User: The target is the fatty acid synthase alpha subunit Lsd1, possibly just one domain of it, and the starting design is an 89-residue minibinder. How does it sit?

Target: MSQQADSEKVALEYLAQQQAQSLVRQTGIGVDIELIADINIENETFIERNFTAAEQEYCWARPNPHASFAGKWCAKEAVIKAVSSADLEHEKVWVKGSAAPLIDIEITIGASGAPMVVLHGEAKEAVEKTGVTQIKVSISHIDKFAIATAIANMW

Starting design: MTEREKMIDIHRKGLRYLVRQPMTDRNVNLFANISFGLRQLVGYDGMKEFVKRLMGALRRADPAQYQEIARELRAKGFDPLLKIVLAPQ

Backbone model:
């Protein structure tokens, strides 16, 4: 007992010394910018493939639906980049040859009015395995551009 | 034993000792840090399974300590690790 307890204490002390130099959490960051016109909201297949019904209802209700869709598109892309950036040993967290299904990266409105990320399906499962625990996004659009940033925090 | 295997063993031993210590601010951060380090060595599923077993055993042996760890993880915002800790065995 004392020998096992001693070896476990030594192991903790060793790890504590190694961890004192750096923050355990890694933060990924992603940015996406698009011409609003490049987001083809008249293509029904594109919209149905990439946006949830709730996202579509929200965007069509906005004063500028095209910009709203472009903003959510940018946010989804920024999330993908942020998650990839956060998990260096799992840089291929998303399926090779395709991004995560963007419909599974839902951009909602939180209680404060700020955009929120809700993950579904394959995207949720993939992100959980990376250890990313929190994803935050910010969206803006002006004139003909939409931009979004995302931060993905591990632990 | 390879260096990787030694590091896995060290992380597991460190976690076993740590969960029986007072959960100071430093020790809660160490719990998260060492769990993340173990994840890098054995993958998310391997880390999850080890932490679940460790905390399940702790819950049975020392429920008050188990609750203290869960409380401190919640306070620090370590929600994914908290989910693992609270998972049924």
């Amino acid at each position: 007992m004392s020998q096992q307890a001693d070896s476990e204490k030594v192991a903790l002390e060793y790890l504590a010394q190694q961890q004192a130099q750096s923050l355990v959490r890694q933060t990924g960051i992603g940015v996406d910018i698009e011409l609003i016109a490049d987001i083809n909201i008249e293509n029904e297949t594109f919209i149905e493939r990439n946006f949830t019904a709730a996202e579509q209802e929200y965007c069509w209700a906005r004063p500028n639906p095209h910009a709203s869709f472009a903003g959510k598109w940018c946010a989804k892309e920024a999330v993908i980049k942020a998650v990839s950036s956060a998990d260096l040993e799992h840089e291929k967290v998303w399926v090779k040859g395709s991004a995560a299904p963007l419909i599974d990266i839902e951009i909602t409105i939180g209680a404060s009015g700020a955009p929120m990320v809700v993950l579904h399906g394959e995207a949720k499962e993939a992100v959980e395995k990376t250890g990313v625990t929190q994803i935050k996004v910010s969206i803006s659009h002006i004139d003909k551009f939409a931009i979004a940033t995302a931060i993905a925090n591990m632990w | 034993m390879t260096e990787r295997e030694k590091m896995i063993d060290i992380h597991r031993k460190g976690l076993r000792y740590l969960v029986r210590q007072p959960m100071t601010d430093r020790n809660v951060n160490l719990f998260a840090n060492i769990s993340f380090g173990l994840r890098q060595l054995v993958g998310y599923d391997g880390m999850k399974e080890f932490v679940k077993r460790l905390m399940g055993a702790l819950r049975r042996a020392d429920p008050a300590q188990y609750q203290e760890i869960a409380r401190e993880l919640r306070a620090k915002g370590f929600d994914p690790l908290l989910k693992i800790v609270l998972a049924p065995q």

Reply: The model finds no reliable placement for this helical binder on the target. All structures and binding changes here come from structure prediction, not from laboratory measurement. Each round mutates the working design, meaning the best one so far.

User: The first round changes the binder's M to F at position 7, Y to V at 17, L to I at 18 and F to E at 36. What happens?

Reply: Predicted binding is weaker. Three mutations lie in the binder's helix 1 and the last in helix 2. Neither version docks convincingly, so contacts cannot explain the loss.

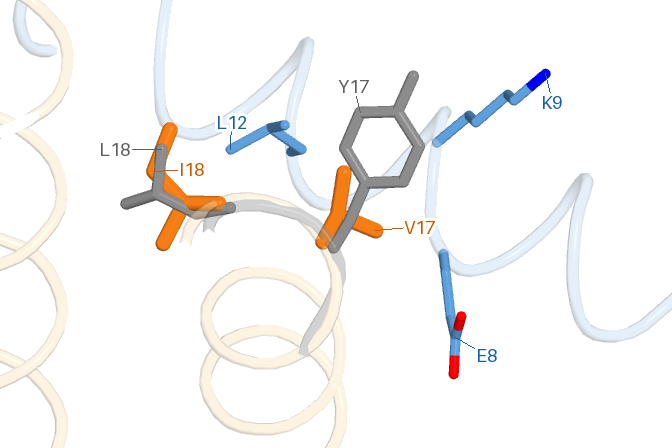
Y to V at 17 and L to I at 18 near target E8, K9 and L12, with the old binder overlaid on the new pose, old side chains gray, new ones orange and target residues blue. In every panel, a dashed line is a polar contact in that particular model; a bond that most other predictions lack is treated as absent in the text.

User: What about Y to F at position 17 alone?

Reply: Predicted binding is about the same. This keeps the ring and removes its hydroxyl, but with the placement still uncertain, it says little about what the target prefers.

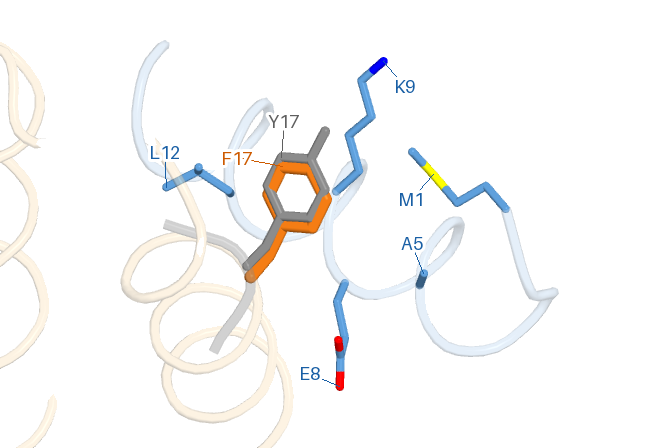
Y to F at 17, with target E8, K9 and L12.

User: And M to Q at position 7, F to R at 36 and R to E at 53?

Reply: The model sees no real change. Two hydrophobic side chains become polar and a charge reverses in helix 3, yet no dependable pose emerges.

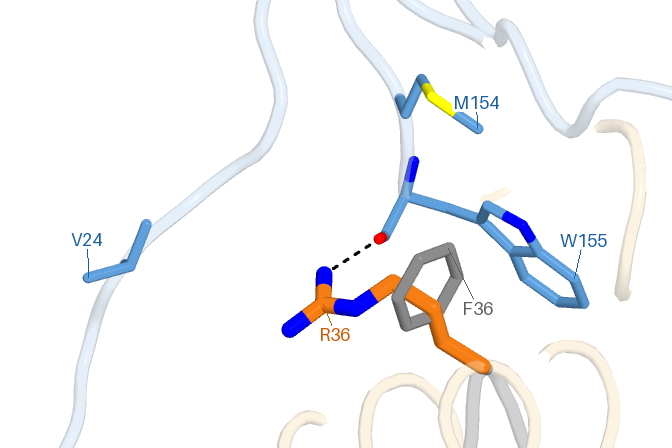
F to R at 36, with target V24, M154 and W155.

User: How do H to K at position 11, K to R at 13 and G to Y at 14 fare?

Reply: They give a predicted loss. All are in helix 1, where a large ring replaces the tiny glycine. Crowding is conceivable, but there are no trustworthy contacts to check.

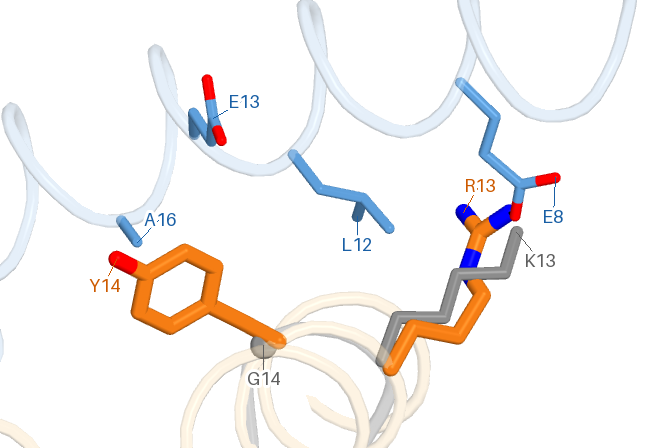
G to Y at 14 and K to R at 13, the old binder overlaid on the new pose, with target E8, L12, E13 and A16.

User: Next come I to V at position 10, L to F at 30, Y to K at 44 and M to A at 47.

Reply: This variant is expected to be a weaker binder. The mutations span the first three helices, and without a settled pose the cause stays open.

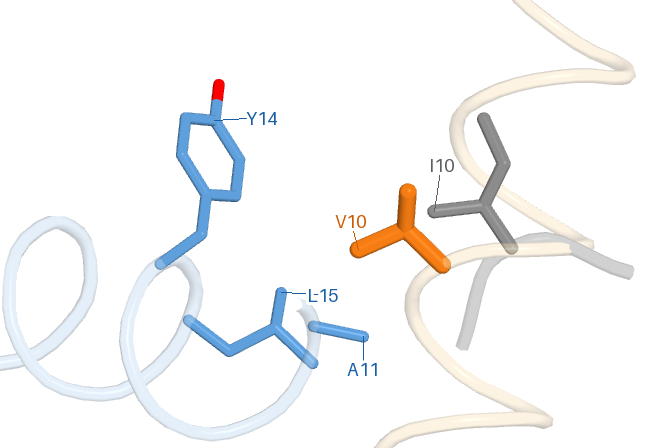
I to V at 10, with target A11, Y14 and L15.

User: And I to V at position 10 by itself?

Reply: Predicted binding holds level, and the pose remains uncertain. Removing one carbon here seems tolerated, which suggests the previous loss involves the other three mutations. The starting design is still the working design.

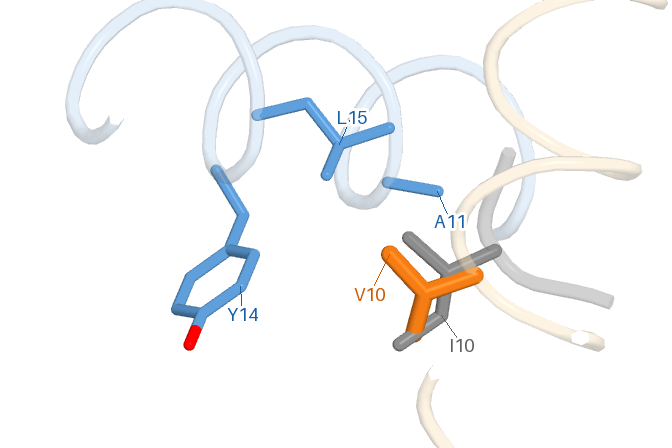
I to V at 10 alone, with target A11, Y14 and L15.

User: What does H to Y at position 11 do?

Reply: It brings a predicted gain and becomes the working design. The binder now has a defined pose, with Y11 resting against L15 in the target's N-terminal helix. Tyrosine's larger ring plausibly covers that leucine better than the more polar histidine can. As the only mutation, it gets the credit.

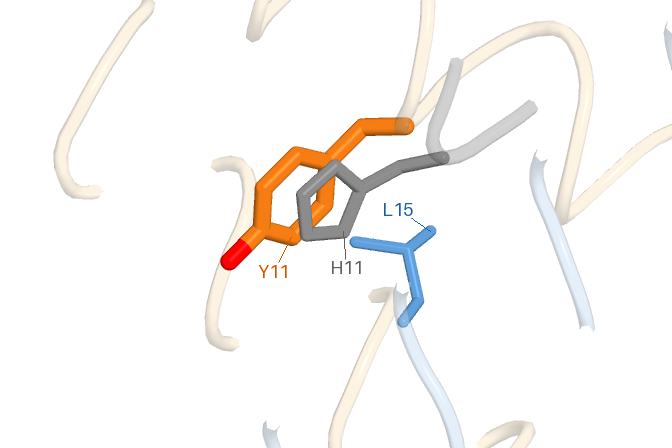
H to Y at 11, with target L15.

User: Now G to A at position 14?

Reply: Predicted binding is essentially unchanged, so glycine stays. G14 only grazes target E8, A11, L12 and L15, while alanine's methyl nestles against A11 and L12. There is apparently room for it, though the closer contact brings no clear benefit.

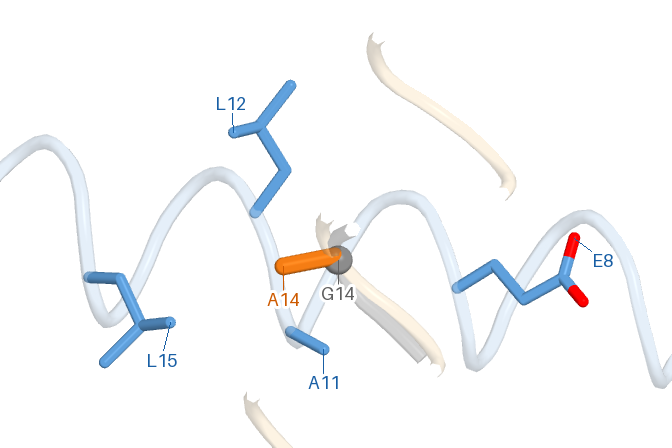
G to A at 14, with target E8, A11, L12 and L15.

User: What about Y to E at position 44?

Reply: The variant is less likely to bind, by the model. Y44, in helix 3, lies against target K129, and with glutamate the pose becomes unreliable. An acid near a lysine might look attractive, but the result suggests that the ring's broad contact matters more than an opposite charge.

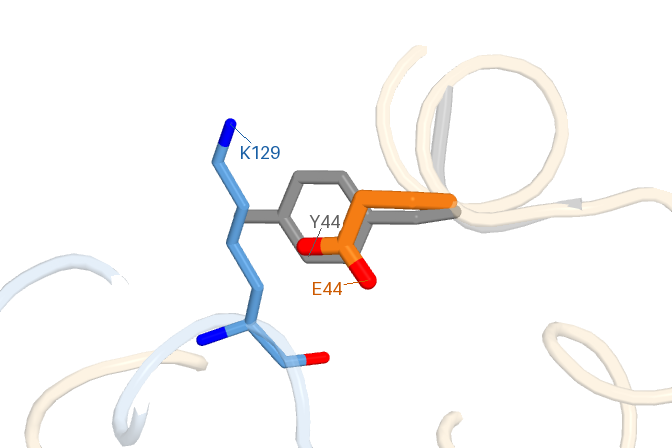
Y to E at 44, overlaid on the earlier pose, with target K129.

User: And F to R at position 36 on its own?

Reply: Predicted binding comes out about even, so F36 stays. Its ring touches target T130, G131 and W155. Arginine keeps the W155 contact and hydrogen-bonds to the backbone of target V24, but the pose shifts. Binder M7, N33 and P80 lose their respective contacts with target Y14, W155 and E128, so the new bond may merely offset lost packing.

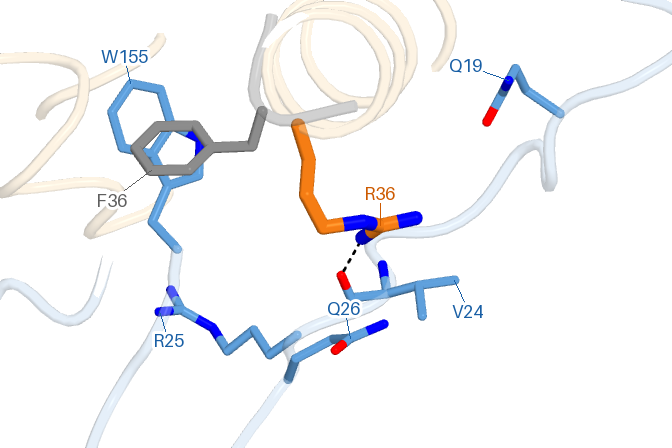
F to R at 36, the old binder overlaid on the new pose, with target V24, R25, Q26 and W155.

User: Then G to V at position 14, L to V at 18, A to E at 32 and Y to V at 44?

Reply: That is a large predicted loss, with no dependable pose left. In the working design, G14 skims the target helix, L18 meets target L12, A32 meets W155 and Y44 meets K129. Valine could crowd position 14 and fall short at 18 and 44, while glutamate puts charge beside a tryptophan. These effects cannot be separated.

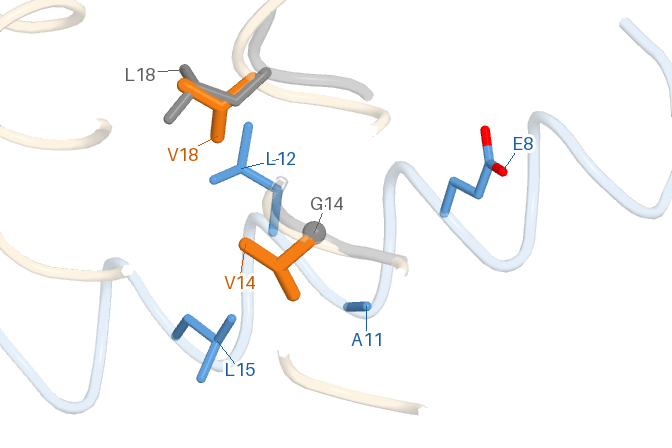
G to V at 14 and L to V at 18, overlaid on the earlier pose, with target E8, A11, L12 and L15.

User: How about T to S at position 2, F to W at 36 and Q to R at 40?

Reply: Predicted binding is stronger, and all three enter the working design. W36 keeps phenylalanine's contacts with target T130, G131 and W155 and adds hydrogen bonding to the backbone of K129 and T130, which tryptophan's ring NH makes possible. R40 touches target E89 as glutamine does, but also forms a salt bridge with it. Position 2, in a loop, makes no lasting contact either way. The helix 2 pair probably explains the gain, though neither is isolated.

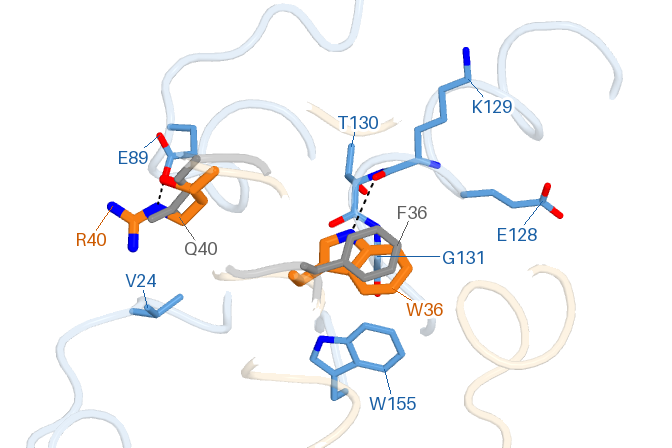
F to W at 36 and Q to R at 40, with target E89, K129, T130, G131 and W155.

User: What follows from G to L at position 14, Y to H at 17, L to R at 18 and L to M at 81?

Reply: Predicted binding is much weaker, and the binder loses its defined placement. Beforehand, Y17 lies across target E8, K9 and L12, L18 also touches L12, and L81 in helix 5 just brushes W155. More polar residues may suit L12 poorly, and leucine may not fit where G14 skims the target helix. No single mutation can be blamed.

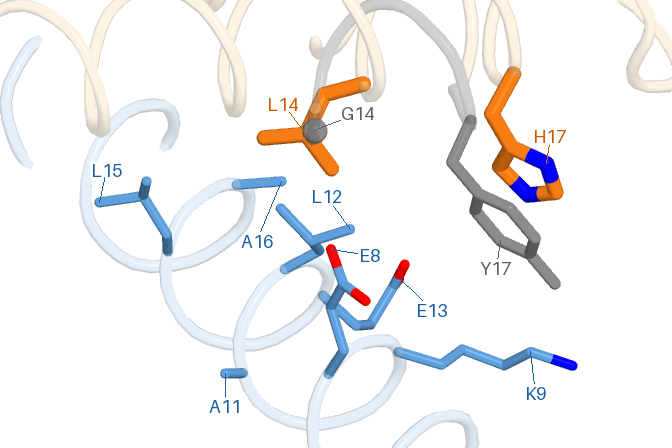
G to L at 14 and Y to H at 17, with target E8, K9, A11, L12 and L15.

User: And G to A at position 14, I to M at 34, F to I at 78 and P to L at 80?

Reply: This is expected to be a much stronger binder, and it becomes the working design. A14 again fits against target A11 and L12. M34 keeps isoleucine's contact with target L15, and I78, in a loop, keeps phenylalanine's with W155. In helix 5, P80 touches target E128, G131 and T133, whereas L80 lies along E128 and K129.

Unmutated residues adjust too. Binder R39 gives up a salt bridge with target D87, gaining a hydrogen bond to the backbone of A86 and contact with L88. R40 stops resting against E89 and bonds to the backbone of V24, while W36 loses its bond to T130.

Alanine alone is neutral in an earlier round, so the other mutations probably matter. Replacing proline may steady helix 5, but nothing isolates that effect.

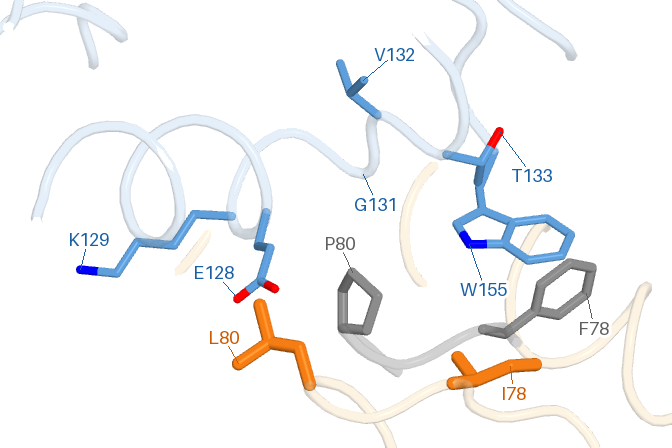
P to L at 80 and F to I at 78, with target E128, K129, G131, T133 and W155.

User: Next are K to Q at position 13, A to G at 14 and R to Q at 40.

Reply: The model makes binding far less likely, and the pose is no longer reliable. In the working design, K13 touches target E8, A14 meets A11 and L12, and R40 lies against Q26 while hydrogen-bonding to the backbone of V24 and W155. Losing arginine's reach may hurt, as may losing a charge near E8 or alanine's methyl. Earlier designs dock with G14 and Q40, so their effect may depend on the surroundings.

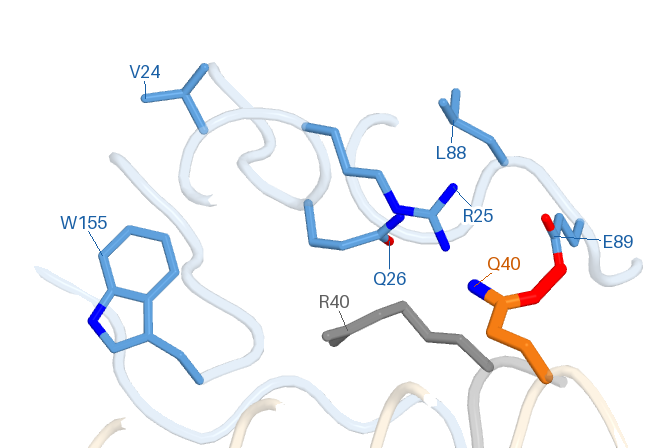
R to Q at 40, with target V24, Q26, E89 and W155.

User: What about Y to W at position 17, W to S at 36 and L to Y at 80?

Reply: Predicted binding falls sharply, leaving no convincing pose. Serine is probably too short to replace W36's contacts with target T130, G131 and W155 or its bond to the K129 backbone. Bulkier rings might also disturb the fit of Y17 on target E8, K9 and L12, or of L80 on E128 and K129. Their shares are unknown.

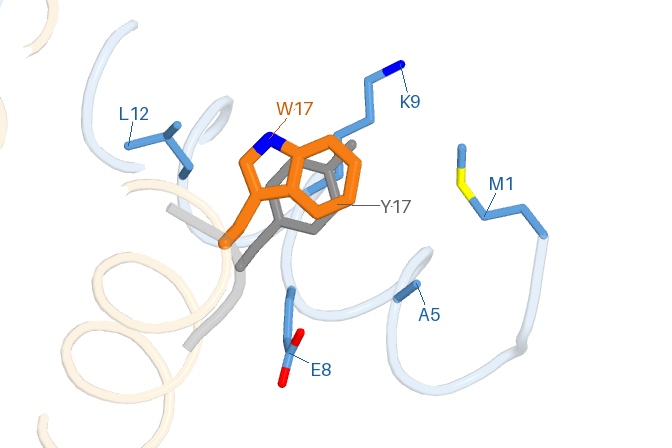
Y to W at 17, with target E8, K9 and L12.

User: Which design is best overall?

Reply: The one carrying S2, Y11, A14, M34, W36, R40, I78 and L80. It has a confidently modelled interface and is expected to be a far stronger binder than the start.

Final design: MSEREKMIDIYRKALRYLVRQPMTDRNVNLFANMSWGLRRLVGYDGMKEFVKRLMGALRRADPAQYQEIARELRAKGIDLLLKIVLAPQ

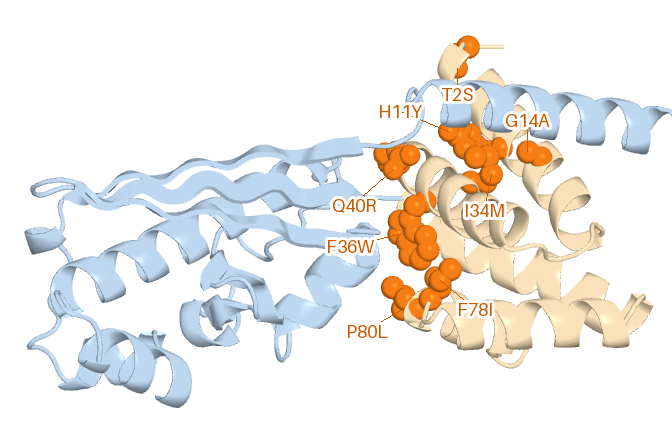
The whole final complex, target pale blue and binder pale orange, with side chains that differ from the start as orange spheres.

User: What does this target want from a binder?

Reply: The predictions favor covering two patches. On the target's N-terminal helix, A11, L12 and L15 take hydrophobic or aromatic partners: binder I10, Y11, Y17, L18 and M34, with a small residue at 14. Tyrosine at 11 has the clearest support as a single mutation.

Around target W155 and E128 to G131, they favor tryptophan at binder position 36, tyrosine at 44, and nonpolar side chains at 32, 78 and 80. Arginines at 39 and 40 reach nearby target backbone, and R39 pairs with target E91.

They disfavor glutamate at 44. Anything larger than alanine at 14, charge at 18 or 32, and serine at 36 also look best avoided, though that evidence comes only from combined mutations.